The binder, a nanobody, covers a surface of the bacillithiol system redox-active protein YtxJ from Acidobacteriota that takes in a helix, the loop after it, neighbouring strands and the start of the chain. This surface mixes nonpolar side chains with acidic ones and exposed backbone.

The target sequence is: MRITDVESFEELASRSQDAPVVVFKHSTTCPISAAAYEEMSRFDGEVALVEVQRALSLSKAIERKTGVPHESPQVLVLRKGKVVWDASHWKVKADAVQQAVKNADDSGPGQ

The starting binder sequence is: DVQLVESGGGLVQPGGSLRLSCAASGRTFGLNGMGWFRQAPGKEREFIGAIAFTIDFTYYALSEYGRFTISRDNSKNTLYLQMNSLRPEDTAVYYCAATAGVGKRKAKYYKYWGQGTLVTVSS

Every structure here is computed, and each verdict on binding comes from judging a modelled interface, with nothing measured. Residues are numbered sequentially along each chain, not by an antibody scheme. All replacements are in the binder's three binding loops, CDR1 to CDR3, and each design is compared with the parent sequence, meaning the best one so far.

Problem: Does A100T make this nanobody a better binder?

Solution: No, it is predicted to be a far worse one. Ala100 in CDR3 only grazes target Arg2, and with threonine there the binder has no reliable modelled placement. Threonine branches next to the backbone and may disturb the loop's shape, though so light a contact does not explain the loss. Ala100 stays.

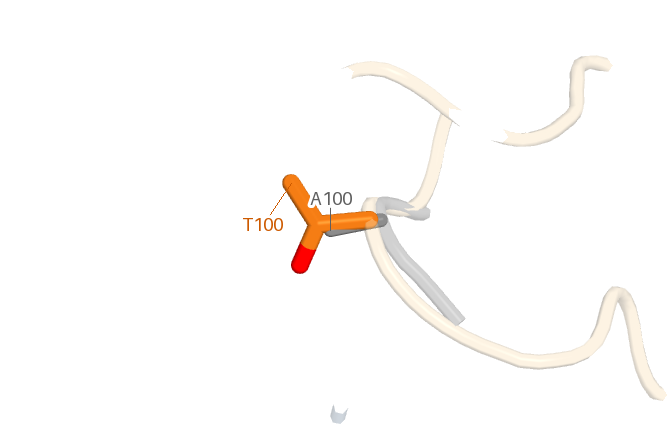
A100T is shown with no target residue near enough to draw; in the close-ups, old side chains are gray, new ones orange and target residues blue. The close-ups each come from a single predicted structure, whose polar contacts are dashed; only those that persist from model to model count as bonds in the text.

Problem: State how G101L alters the interaction between binder and target.

Solution: The predicted interaction is greatly diminished. Gly101 in CDR3 lies lightly against target Met1, Tyr37 and Leu49, whereas the leucine design yields no convincing complex. There may be no room for a side chain, or the loop may need a bend that glycine makes most easily. The parent sequence stands.

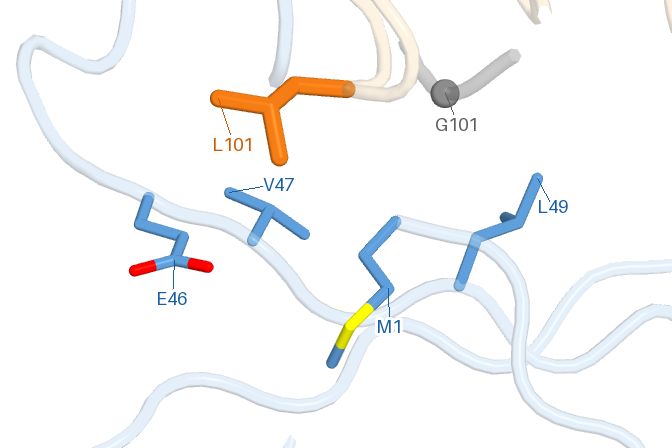
G101L is shown with target Met1, Glu46, Val47 and Leu49.

Problem: Would the I55L design bind more weakly than the parent sequence, or more strongly?

Solution: More strongly, the prediction says. Ile55 in CDR2 rests against target Thr28, Ala34 and Tyr37. Leucine keeps these neighbours and also reaches target His26 and Ser33, so moving the branch one carbon outward seems to fit the start of the helix better. I55L is carried forward.

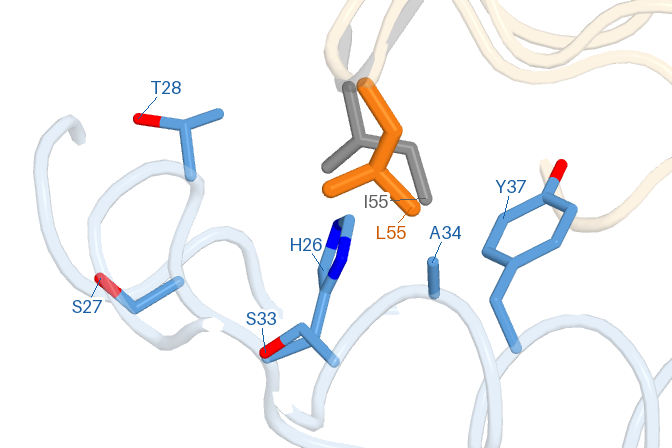
I55L is shown with target His26, Thr28, Ser33, Ala34 and Tyr37.

Problem: Does T54S make a better binder?

Solution: Yes, it is predicted to. Thr54 in CDR2 sits against target Glu51, and serine holds that contact while adding a hydrogen bond to target His26. Losing the methyl group may let the hydroxyl turn toward a partner. Binder Asn32 also settles against target Leu49. T54S joins the parent sequence.

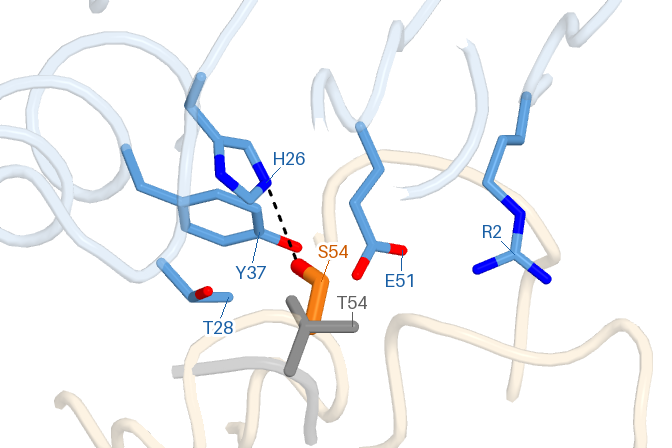
T54S is shown with target Arg2, His26, Thr28, Tyr37 and Glu51.

Problem: How does G101R alter the interaction with the target?

Solution: The computed interaction is much diminished. Binder Gly101 now brushes target Met1, Arg2, Tyr37 and Leu49, and arginine leaves the binding arrangement uncertain. A positive charge might seem suited to the acidic target loop nearby, but crowding or backbone strain probably outweighs any attraction. Glycine is kept.

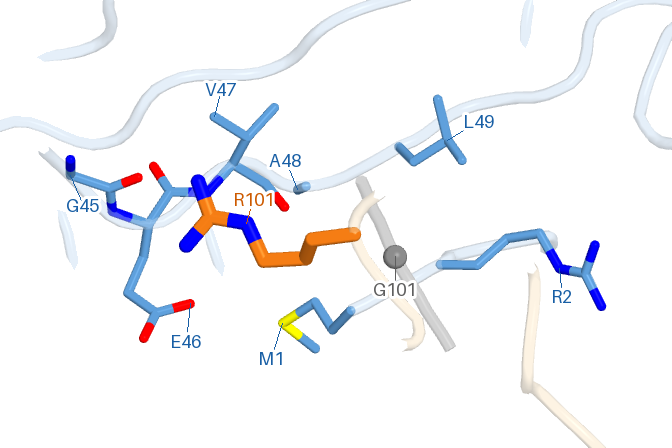
G101R is laid onto the parent's pose beside target Met1, Arg2 and Gly45 through Leu49.

Problem: Would the G101N design bind more weakly or more strongly?

Solution: Much more weakly, by prediction. The faint contacts of binder Gly101 give way to a complex that cannot be modelled with confidence. Asparagine is fairly small and can often adopt glycine-like backbone angles, so this result hints that space is limiting. The parent sequence is unchanged.

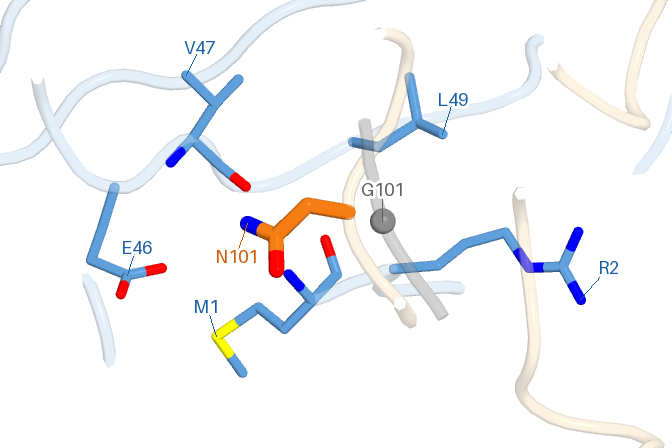
G101N is laid onto the parent's pose beside target Met1, Arg2, Glu46, Val47 and Leu49.

Problem: Does L31Y/K104R/R105N/Y109N improve the binder?

Solution: No, predicted binding is far worse. In the parent sequence, Leu31 in CDR1 scarcely meets target Arg2, but the CDR3 residues are closely engaged. Lys104 hydrogen-bonds to the backbone of target Met40, Phe43 and Gly45, Arg105 forms a salt bridge with target Glu38, and Tyr109 hydrogen-bonds to target Asp44 and Gly45. The new design finds no dependable placement and is dropped. Disruption of this polar network is a likely cause, though the replacements cannot be judged separately here.

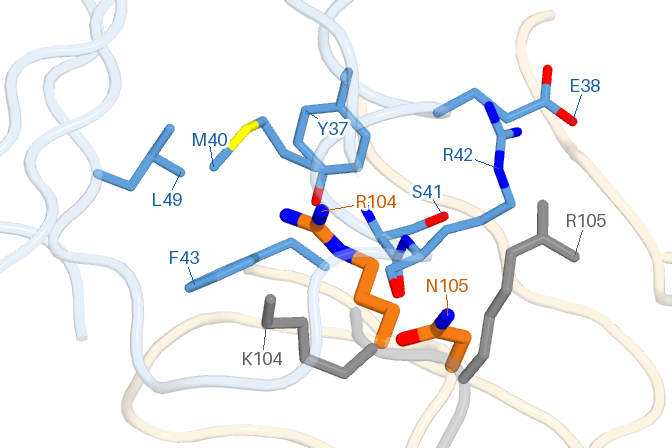
K104R/R105N is laid onto the parent's pose beside target Glu38, Met40, Ser41, Arg42 and Phe43.

Problem: State how G101Q changes the interaction.

Solution: It is sharply diminished in the prediction. Where binder Gly101 skims the target's first residues, Tyr37 and Leu49, glutamine gives no trustworthy complex. Nonpolar, charged and neutral polar side chains fare alike, which suggests that the trouble lies in having a side chain at all. Gly101 remains.

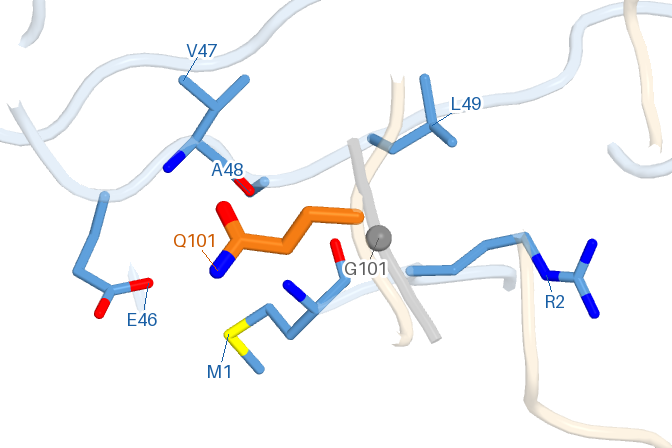
G101Q is laid onto the parent's pose beside target Met1, Arg2 and Glu46 through Leu49.

Problem: Would N32S weaken binding relative to the parent sequence, or strengthen it?

Solution: It is expected to strengthen it. Asn32 in CDR1 hydrogen-bonds to target Tyr37 and leans on Leu49, while serine only grazes target Arg2, Leu49 and Glu51. Elsewhere, binder Ala100 gains a backbone-to-backbone hydrogen bond with target Arg2, binder Ser54 switches its hydrogen bond from target His26 to Glu51, and binder Val102 loses its packing against target Ser41. The smaller residue may let the loops seat better, even at the cost of its own contacts. N32S is carried forward.

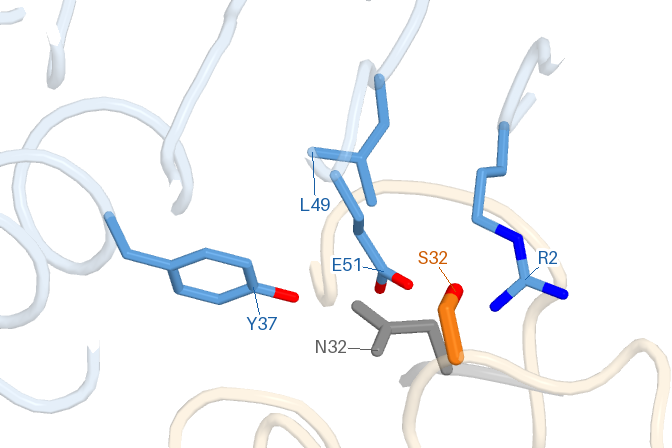
N32S is shown with target Arg2, Tyr37, Leu49 and Glu51.

Problem: Does F57R make this a better binder?

Solution: No, a far worse one, as modelled. Phe57 in CDR2 lies against Ala34 and Glu38 of the target helix. Arginine still meets Ala34 and forms a salt bridge with Glu38, while binder Leu55 trades target Ser33 for Thr28 and Ala34. These contacts do not readily explain the drop; perhaps an exposed salt bridge is poor compensation for nonpolar cover. Phe57 stays.

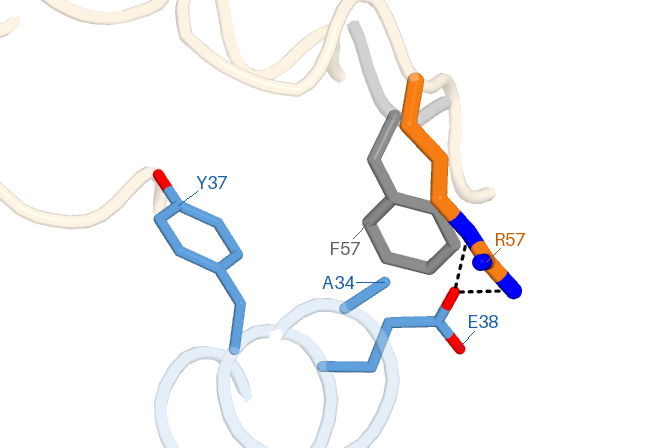
F57R is shown with target Ala34, Tyr37 and Glu38.

Problem: How does F57R/G101D/K104W/R105N alter the interaction?

Solution: The predicted interaction is greatly diminished, with no credible bound arrangement. The binder gives up the Phe57 ring on the helix, the compactness of Gly101, the Lys104 amine that bonds to target backbone, and the Arg105 charge paired with target Glu38. F57R is unfavorable alone, but any of the others could contribute. None is kept.

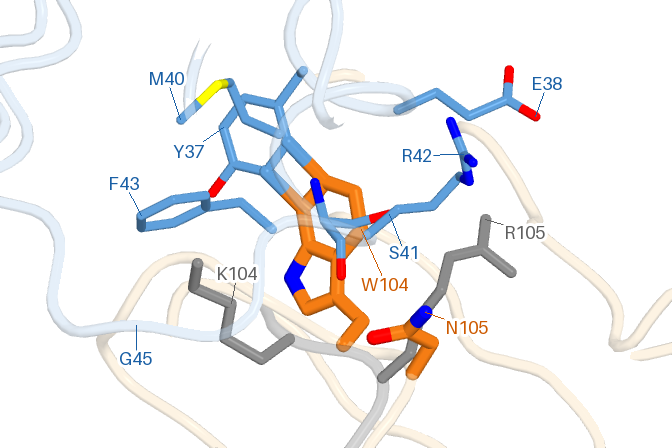
K104W/R105N is shown with target Glu38, Met40, Ser41, Arg42, Phe43 and Gly45.

Problem: Would the R105S design bind more weakly or more strongly?

Solution: Far more weakly, according to the prediction. Besides its salt bridge to target Glu38, binder Arg105 hydrogen-bonds to target Ser41 and lies along Ser41 and Arg42. With serine, the binder's position is unresolved. Arginine's reach and charge apparently outweigh any repulsion from target Arg42, and it is retained.

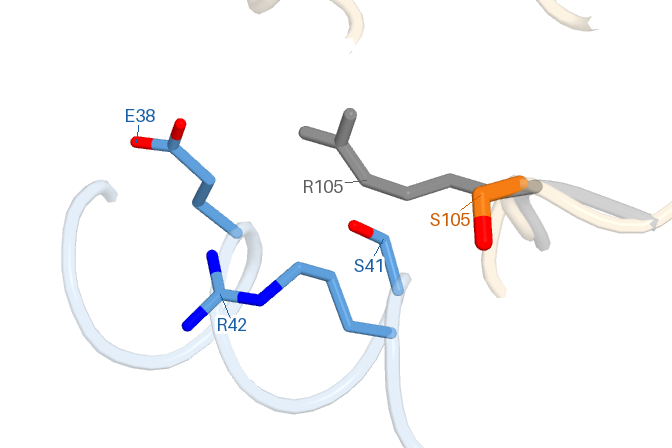
R105S is shown with target Glu38, Ser41 and Arg42.

Problem: Does Y59E give a better binder?

Solution: No, it is computed to give a much worse one. Tyr59 in CDR2 covers target Tyr37, Glu38 and Ser41, and the glutamate design cannot be placed reliably. Removing a broad ring while bringing negative charge toward target Glu38 plausibly harms both packing and electrostatics. The parent sequence stands.

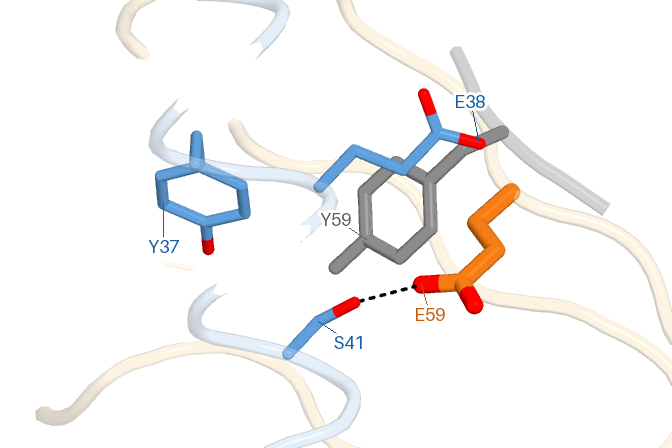
Y59E is shown with target Tyr37, Glu38 and Ser41.

Problem: State how L55I alters the interaction.

Solution: The modelled interaction is diminished. Binder Leu55 here contacts target His26, Ser33 and Tyr37. Isoleucine keeps His26 and Tyr37 and picks up Thr28 and Ala34, but loses Ser33. Both comparisons at this position favor the residue that reaches Ser33, suggesting that fit matters more than a longer list of neighbours. Leucine stays.

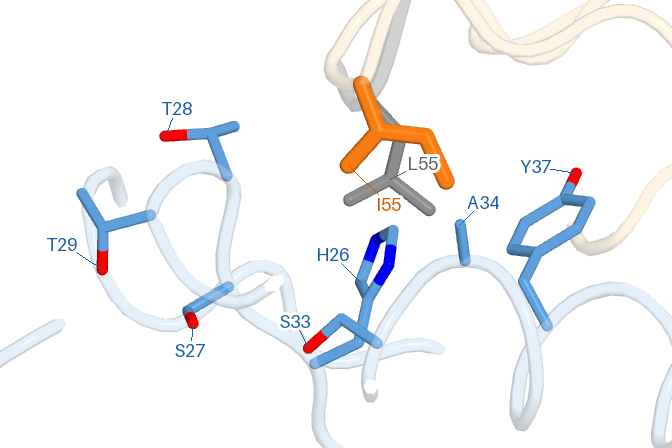
L55I is shown with target His26, Thr28, Ser33, Ala34 and Tyr37.

Problem: Would Y109N make binding weaker or stronger?

Solution: Much weaker, as predicted. Tyr109 in CDR3 hydrogen-bonds to target Asp44 and the Gly45 backbone, and rests on Gly45 and Glu46. Asparagine is also polar but is probably too short, making no lasting contact with the target. Binder Lys104 also loses its bond to the backbone of target Met40. Tyr109 is kept.

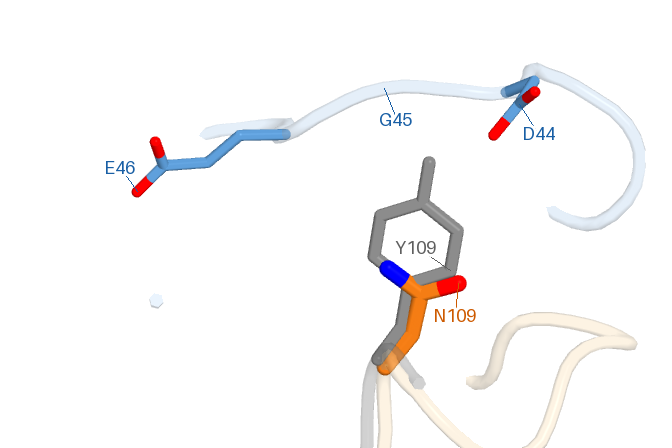
Y109N is shown with target Asp44, Gly45 and Glu46.

Problem: Does G30E/S32A/F57L/A100D make a better binder?

Solution: Yes, in the prediction it does. In CDR1, Glu30 keeps glycine's backbone hydrogen bond to target Arg2, and Ala32 makes the same faint contacts as serine. Binder Leu57 lies against target Ala34 and Tyr37, where phenylalanine meets Ala34 and Glu38. Binder Asp100 keeps the backbone bond to target Arg2 and adds contact with Met1. Elsewhere in the binder, the Phe29 backbone bonds to target Arg2, Ser54 regains its bond to target His26, and Leu55 reaches target Thr28. The added acids may suit the positive start of the target chain, but no single replacement can be credited. All four are kept.

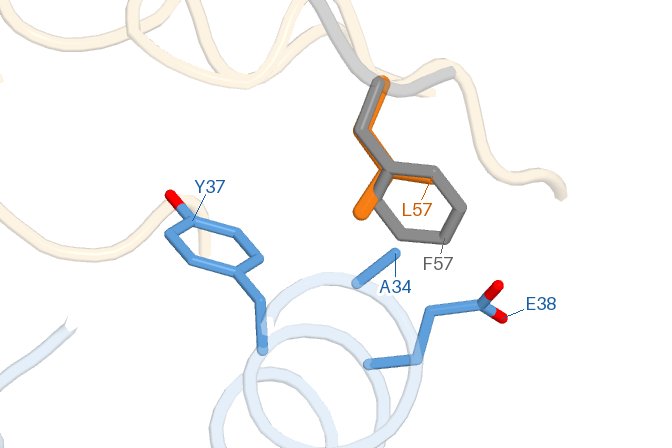
F57L is shown with target Ala34, Tyr37 and Glu38.

This last design is the best overall. It differs from the start by G30E/N32A/T54S/I55L/F57L/A100D and is predicted to bind far better, with a confidently modelled interface.

Its sequence is: DVQLVESGGGLVQPGGSLRLSCAASGRTFELAGMGWFRQAPGKEREFIGAIAFSLDLTYYALSEYGRFTISRDNSKNTLYLQMNSLRPEDTAVYYCAATDGVGKRKAKYYKYWGQGTLVTVSS

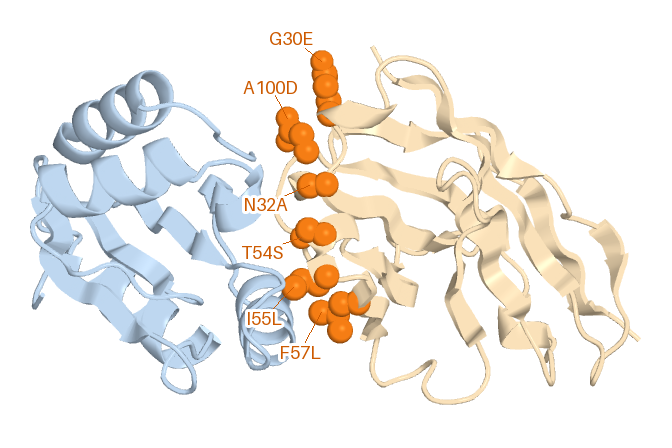
The final complex shows the target in pale blue and the binder in pale orange, with side chains that differ from the start as orange spheres.

Against this target, the predictions favor a binder whose CDR2 covers the helix around target Tyr37 with nonpolar and aromatic side chains: Ala52, leucine in preference to isoleucine at 55, leucine or phenylalanine at 57, and Tyr59. Beside them, Ser54 offers a small hydroxyl to target His26 and Glu51. In CDR1 they favor a small residue at 32, while the backbone at binder positions 29, 30 and 100 holds target Arg2.

In CDR3, the favored designs keep glycine at 101, nonpolar Val102 against target Tyr37, Met40 and Leu49, and the Gly103 backbone bonded to Tyr37. Long polar side chains do the rest: Lys104 reaches target backbone at the helix end, Arg105 pairs with target Glu38, and Lys106 and Tyr109 engage target Asp44. The predictions disfavor every side chain tried at binder position 101, threonine at 100, arginine at 57, glutamate at 59, and short polar substitutes for Arg105 or Tyr109.